The target is a DUF4351 domain-containing protein from Nostocales, or possibly a single domain of it.

Target sequence: MKESVIYQDIVQKEAFKLISRLIKRRFGDIDESLVEQIRNLSAEQLEKLGEELLDFSEIADLVAWVEQQKEEK

Its site is a largely helical, strongly acidic surface, and the binder is a nanobody.

Starting binder: QVQLVESGGALVQPGGSLRLSCAASGFTDRVIGDSWYRQAPGKEREWVAAINKDGTITSYEDSVKGRFTISRDDARNTVYLQMNSLKPEDTAVYYCARVERTGGPRPTYWGQGTQVTVSS

Predicted structure:
């Protein structure tokens, strides 16, 4: 596993950029409250979001999915 | 078991305002979020607005942004939709829906709907 904080930050930022582009293409611009929550996801969570995004029908699904990550155990 | 009951639907003139309420009853400790959907005659049900458990995330369908506001009152276990600057295109049955943790992101419970008619 990567131990460098700088490396982990770079990976997360690149994942966020990719996910943001995918969301924008599928749903257009989304509310800033939702953008900020997605920005705080880990790289692993962002990658999982990318895989599941195709299954969402509307932005409400994204809102629910993001909230579920806060309660992930 | 959760029951959702919408109220507040009415006939209003274009430009008017309405506030819809969605009262939840029954035990629930697994709420993820709530949303409003609407269905106009002859059309498929469409999403309108969503709010997460603690209200820190709200989101709106493009055609209602700036006109509609979703909110929640946890003490009353109630979700609201404030609808301003109403247009004839907003005429629909409005449904509230609730997502619980055990499902995916799709709603677990649906209300029976309340009719909103915008007509001069």
């Amino acid at each position: 596993m990567k131990e460098s904080v700088i490396y982990q930050d770079i990976v997360q930022k690149e994942a966020f950029k990719l996910i943001s582009r995918l969301i924008k293409r599928r749903f257009g611009d989304i509310d800033e409250s939702l953008v900020e929550q997605i920005r705080n996801l880990s790289a692993e969570q962002l990658e999982k979001l990318g895989e599941e995004l195709l299954d969402f029908s509307e932005i409400a699904d994204l809102v629910a999915w993001v909230e579920q990550q806060k309660e992930e155990k | 078991q959760v029951q959702l009951v919408e109220s507040g639907g009415a006939l209003v003139q274009p430009g008017g305002s309405l506030r819809l309420s969605c009262a939840a009853s029954g035990f629930t400790d697994r709420v993820i979020g709530d949303s409003w959907y609407r269905q106009a005659p002859g059309k498929e049900r469409e999403w309108v607005a969503a709010i997460n458990k603690d209200g820190t995330i709200t989101s709106y369908e493009d055609s209602v942004k700036g006109r509609f506001t979703i909110s929640r009152d946890d003490a009353r276990n109630t979700v609201y939709l404030q609808m301003n600057s109403l247009k004839p295109e907003d005429t629909a049955v409005y449904y509230c829906a609730r997502v619980e943790r055990t499902g995916g992101p799709r709603p677990t419970y649906w209300g029976q709907g309340t009719q909103v008619t915008v007509s001069s």

Residues are numbered sequentially along each chain, not by an antibody scheme. On the target, nonpolar Leu34, Ala60, Val63 and Ala64 lie among the carboxylates of Asp31, Glu58, Asp61, Glu67 and Glu71. The binder meets them with its CDR loops and with framework residues such as Tyr37 and Trp47.

All structures and binding outcomes here are computed, not measured. Each trial mutates the best design so far, called the reference, and is compared with it.

Trial 1 is N52R/G103L, and the predicted effect is a looser hold on the target. In the reference, Asn52 of CDR2 hydrogen-bonds to target Glu67, and the backbone of CDR3 Gly103 to target Gln68. The variant cannot be placed reliably, so its contacts are unknown. Arginine may be too long despite its complementary charge, or leucine may restrict a backbone that needs glycine's freedom. Neither mutation is kept.

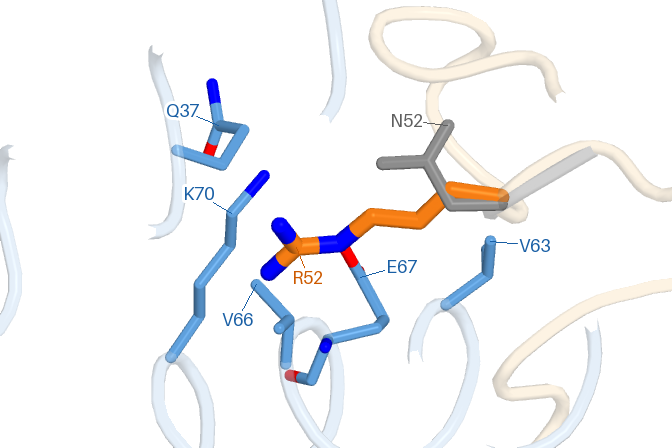
N52R overlaid on the reference pose near target Val63, Glu67 and Lys70, with the old side chain gray, the new one orange and target residues blue. These views use one predicted model apiece and draw its polar contacts as dashes; the discussion ignores those that don't recur across predictions.

Trial 2 swaps in A50W/P105N, and the nanobody ends up a weaker predicted binder. Ala50 of CDR2 rests against target Ala60 and Val63, while Pro105 of CDR3 lies against target Phe56, Asp61 and Ala64. No dependable pose emerges for the variant. Tryptophan may overfill the space a methyl group occupied, and asparagine gives up proline's rigid, nonpolar ring. The reference stands.

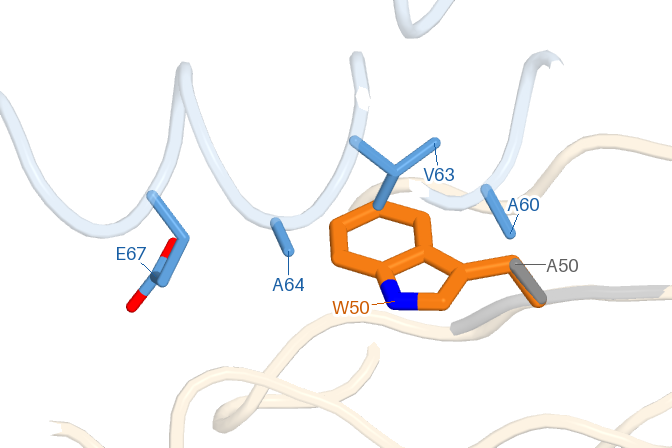
A50W overlaid on the reference pose, beside target Ala60, Val63 and Ala64.

In trial 3, following P105R, predicted affinity decreases. Here the loss of binder Pro105, with its packing against target Phe56, Asp61 and Ala64, is tested alone. The arginine's position is uncertain, but a positive charge evidently does not make up for what proline supplies, perhaps a compact fit or the shape of the loop. Proline stays.

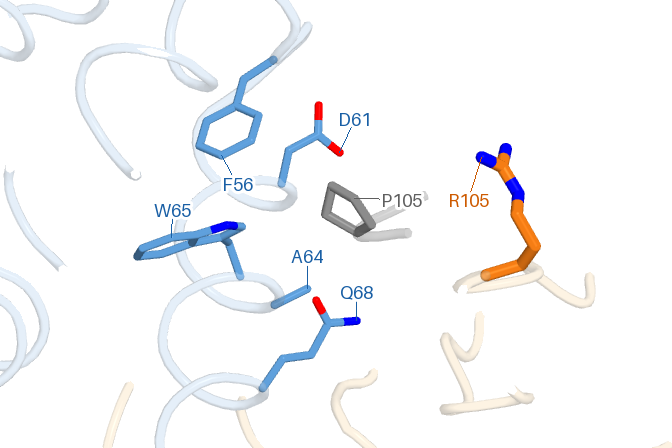
P105R overlaid on the reference pose, near target Phe56, Asp61 and Trp65.

If the binder undergoes N52R/S59H, as in trial 4, the complex is expected to form less readily. Both mutations replace small CDR2 hydrogen bonders: Asn52 pairs with target Glu67, and Ser59 with target Asp31. Larger side chains may spoil that spacing, though no trustworthy pose is available to check. N52R has now appeared in two setbacks, but never alone, so its share is unclear. The pair is dropped.

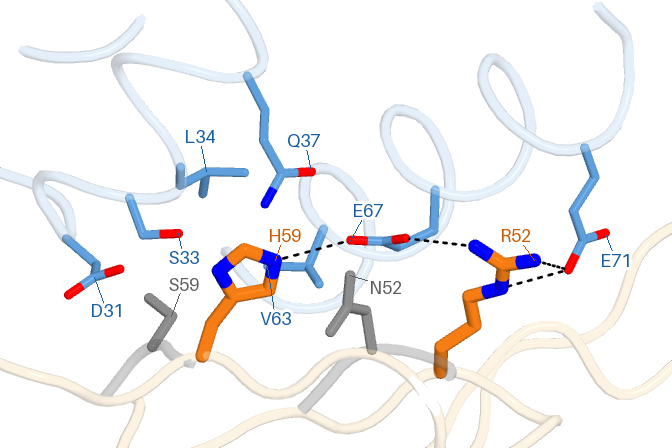
N52R/S59H with surrounding target residues, including Asp31, Ser33 and Glu67.

Should I32L be adopted, as in trial 5, the target is predicted to be held far more tightly. Ile32 of CDR1 contacts target Ala64, Glu67, Gln68 and Glu71, and leucine keeps all but Glu71. Elsewhere, binder Asp54 gains a salt bridge to target Lys70, binder Thr56 a hydrogen bond to target Gln37, and binder Ser59 packing against target Asp31. The binder also gives up the Tyr37 hydrogen bond to target Glu58, Trp47's contact with target Ala60 and Ala50's with target Val63.

The two side chains are isomers, with leucine branching one carbon farther from the backbone. The scattered changes suggest that this difference in shape lets the whole binder settle differently against the helix. I32L is carried forward.

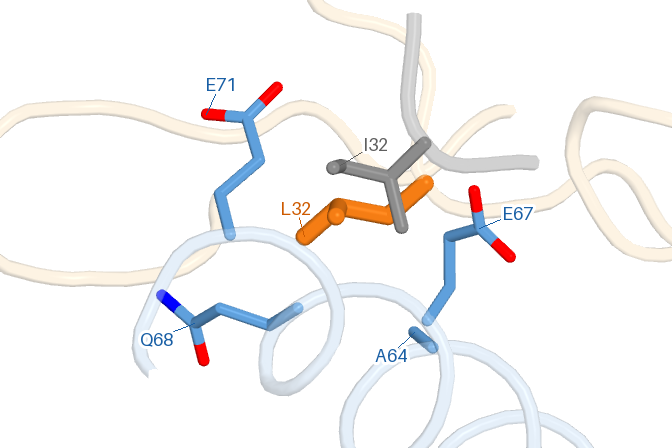
I32L beside target Ala64, Glu67, Gln68 and Glu71.

Should the binder also carry T56S/V99R, as in trial 6, its predicted affinity rises. In CDR2, Ser56 keeps threonine's hydrogen bond to target Gln37. In CDR3, Val99 touches only target Ala64, whereas Arg99 lies along target Ala60, Asp61 and Ala64 and forms salt bridges with Glu58 and Asp61. Binder Tyr37 and Trp47 recover their lost contacts, although binder Asp54 loses its bridge to target Lys70, and binder Arg106 its links to target Glu52 and Gln68.

Arginine seems well matched here, with a hydrocarbon stem for the alanines and a charged tip for the acids. The contacts point toward it, but the mutations are not tested separately. Both enter the reference.

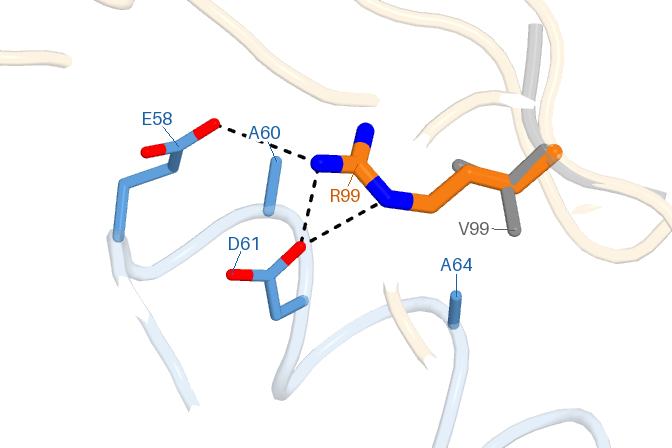
V99R among target Glu58, Ala60, Asp61 and Ala64.

Trial 7 is K53R/T102V, and the modelled hold is neither tighter nor looser. Arg53 in CDR2 still leans on target Glu67 but lacks lysine's salt bridge to Glu71, and binder Asn52 loses its packing against Glu67. In CDR3, Val102 just grazes target Gln68, where threonine has no steady partner. The lost bridge appears dispensable in this combination. The reference is unchanged.

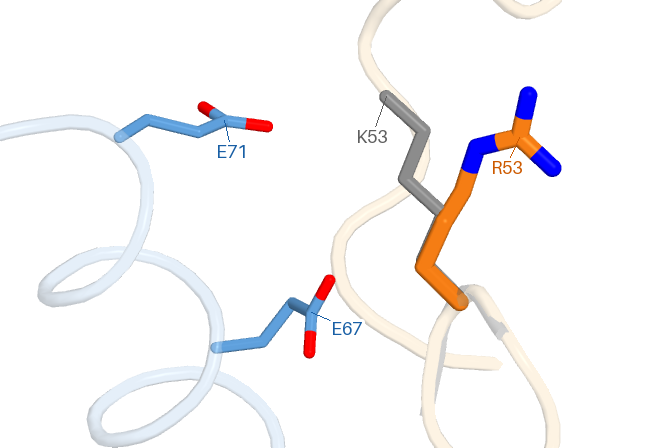
K53R next to target Glu67 and Glu71.

Swap in R99I/P105H for trial 8, and the result is a weaker predicted binder. Binder Ile99 reaches only target Ala64, forfeiting the bridges to Glu58 and Asp61. Binder His105 finds no lasting contact where proline meets target Phe56 and Asp61. The framework again loses Tyr37's hydrogen bond and Trp47's contact with target Ala60, and new contacts from binder Arg106 to target Gln68 apparently do not compensate. Either mutation could be responsible, and neither is kept.

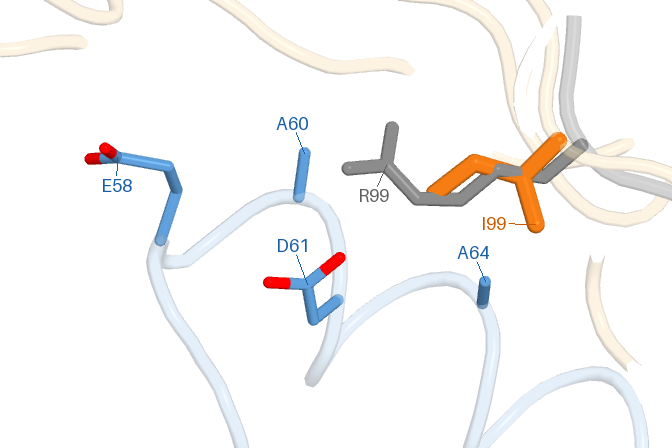
R99I with target Glu58, Ala60, Asp61 and Ala64.

In trial 9, following R99D/R106E, computed affinity decreases sharply. In the reference, both CDR3 arginines pair with target Glu58 and Asp61. The variant has no credible pose, but repulsion is a natural inference, since carboxylates would now face carboxylates. The arginines stay.

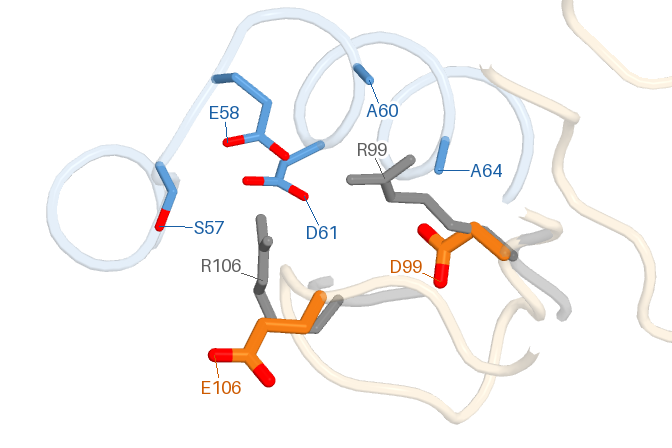
R99D/R106E overlaid on the reference pose, near target Ser57, Glu58 and Asp61.

If the binder undergoes A50S, as in trial 10, the complex is predicted to form less readily. Binder Ser50 touches target Ala60 as alanine does, yet binder Asn52 loses its packing against target Glu67, and Arg101 of CDR3 its salt bridge to target Glu72. The local contact does not explain the result. Possibly a hydroxyl is costly to bury against a nonpolar patch. Alanine is retained.

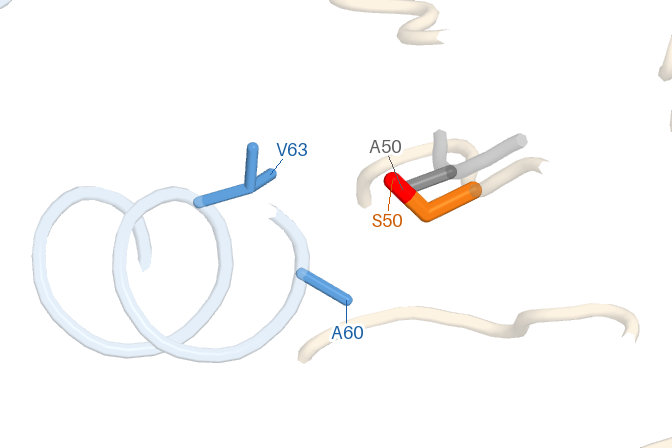
A50S facing target Ala60 and Val63.

Should R106H be adopted, as in trial 11, the target is expected to be held about equally tightly. Binder Arg106 forms salt bridges with target Glu58 and Asp61, while histidine merely brushes target Asp55, Ser57 and Asp61. A salt bridge seen in a model need not contribute much, perhaps in this case because binder Arg99 already engages the same acids. The reference keeps Arg106.

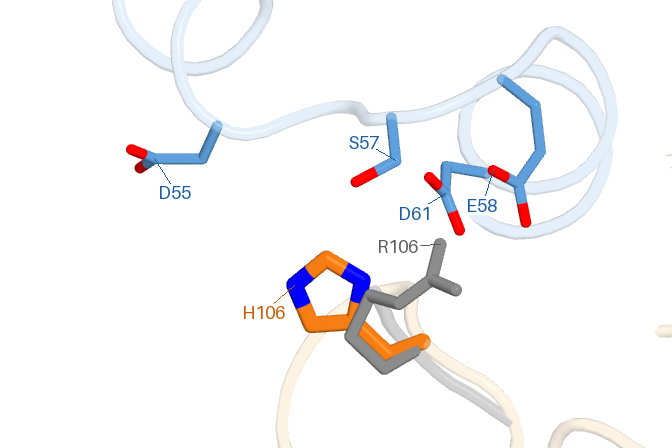
R106H near target Asp55, Ser57, Glu58 and Asp61.

Should the binder carry T58R, as in trial 12, its predicted affinity holds steady. This CDR2 position hydrogen-bonds to target Ser33 through its backbone with either side chain, which plausibly explains the tolerance. Neighboring binder Ser59 loses its hydrogen bond to target Asp31 at no evident net cost. The mutation is not carried forward.

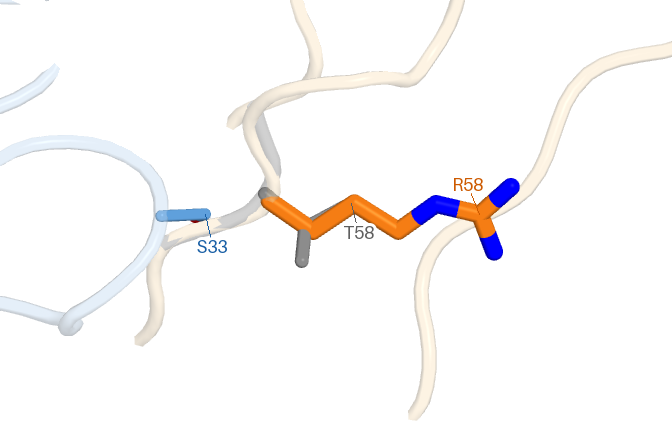
T58R alongside target Ser33.

Trial 13 is I57S/R99M, and the predicted hold is much looser. Ile57 of CDR2 nestles against target Leu34, Gln37 and Val63, a mostly nonpolar patch that small, polar serine would cover poorly. Methionine at binder position 99 offers length but no charge for target Glu58 and Asp61. Both explanations are inferences, as the variant's placement is unresolved. The reference stands.

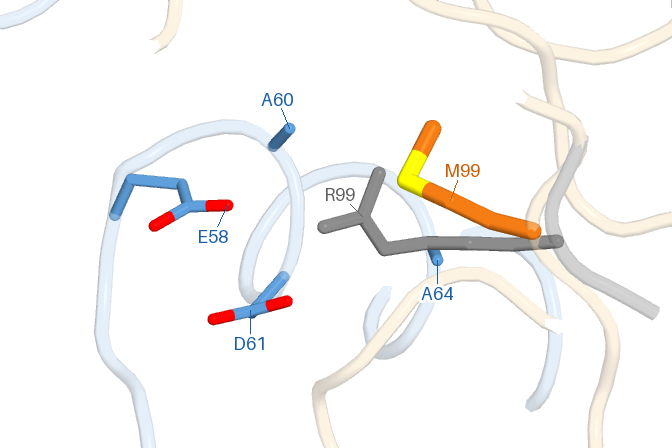
R99M overlaid on the reference pose, among target Glu58, Ala60, Asp61 and Ala64.

Trial 14 swaps in S35D/R99N, and the nanobody ends up a far weaker binder in the model. Ser35 of CDR1 only skims target Ala60, and aspartate there would bring negative charge toward an acidic surface. Short, neutral Asn99 cannot reproduce the binder's salt bridges to target Glu58 and Asp61. No reliable pose shows which matters more, and both are discarded.

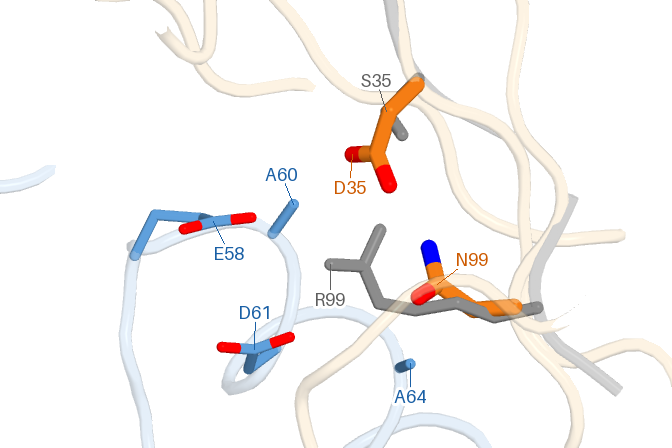
S35D/R99N overlaid on the reference pose, near target Glu58, Ala60 and Asp61.

In trial 15, following L32R/I57S, predicted affinity decreases steeply. The binder loses Leu32, which lies against target Ala64, Glu67 and Gln68, together with Ile57, which covers target Leu34, Gln37 and Val63. The new contacts cannot be established. Any attraction between arginine and the nearby glutamates seems too little to offset the loss of hydrophobic packing. Neither mutation is kept.

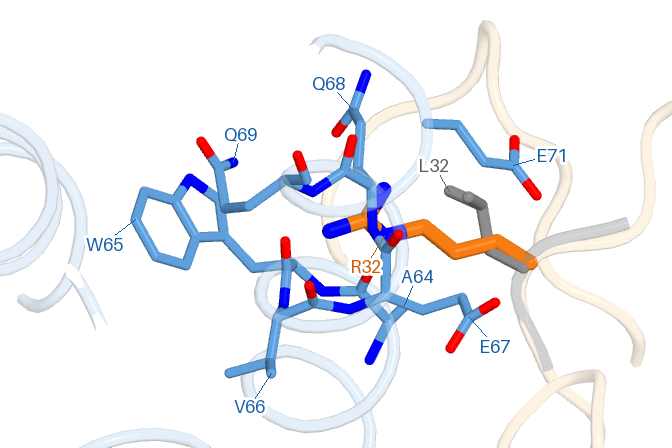
L32R overlaid on the reference pose, beside target Ala64, Glu67, Gln68 and Glu71.

If the binder undergoes I57L/R99H, as in trial 16, the complex is expected to form less readily. Binder Leu57 keeps target Leu34 and Gln37 but trades Val63 for Ser33. Binder His99 preserves arginine's packing and hydrogen-bonds to target Asp61, but makes no salt bridge. Binder Ser56, Thr58 and Arg101 lose hydrogen bonds, while framework Lys65 gains a bridge to target Asp31. Altered shape, lost charge or both may account for the decline, and the reference stands.

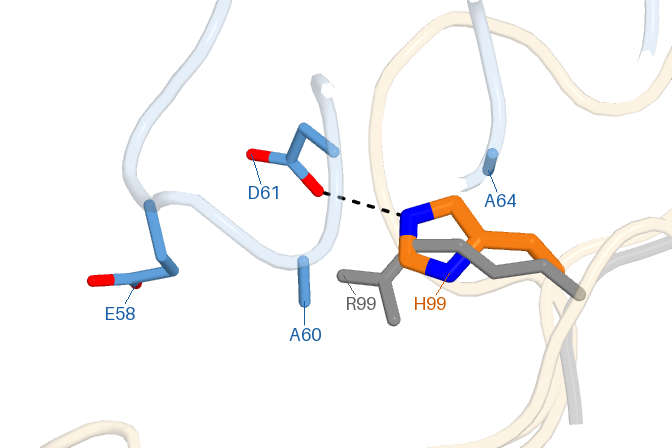
R99H with target Glu58, Ala60, Asp61 and Ala64.

The best design overall is that of trial 6, which carries I32L/T56S/V99R and is predicted to bind far better than the start, with a confidently modelled interface.

Final binder: QVQLVESGGALVQPGGSLRLSCAASGFTDRVLGDSWYRQAPGKEREWVAAINKDGSITSYEDSVKGRFTISRDDARNTVYLQMNSLKPEDTAVYYCARRERTGGPRPTYWGQGTQVTVSS

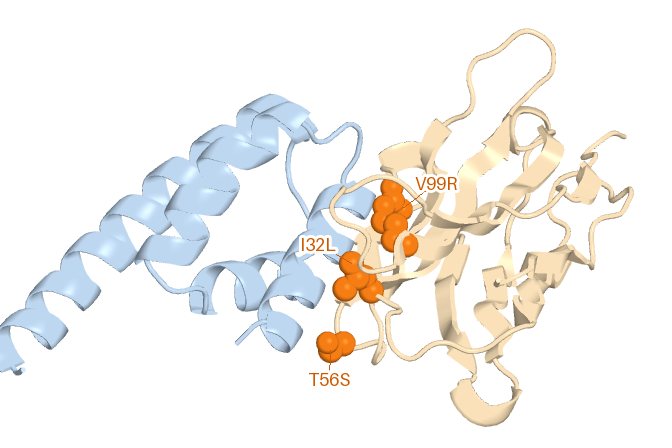
The whole final complex, with the target pale blue, the binder pale orange and the side chains of I32L/T56S/V99R as orange spheres.

For this target, the predictions favor closely fitted nonpolar side chains combined with well-placed positive charge. The clearest gain comes from leucine at binder position 32, against the helix at target Ala64 to Gln68. Single mutations also support a small nonpolar alanine at binder position 50 and proline at 105. Arginine is favored at binder position 99, facing target Glu58 and Asp61, and isoleucine at 57, over target Leu34 and Val63, though that evidence comes only from paired mutations. Binder Tyr37, Trp47, Asn52, Ser56 and Arg101 add aromatic packing and polar contacts around these, while position 58 tolerates arginine and 106 histidine.

The predictions disfavor acidic residues facing target Glu58 and Asp61, bulk or polarity at binder position 50, and polar replacements for the hydrophobic pair at 32 and 57. Nor do they reward adding arginine merely because the target is acidic: a charge appears to help only where the side chain carrying it also fits.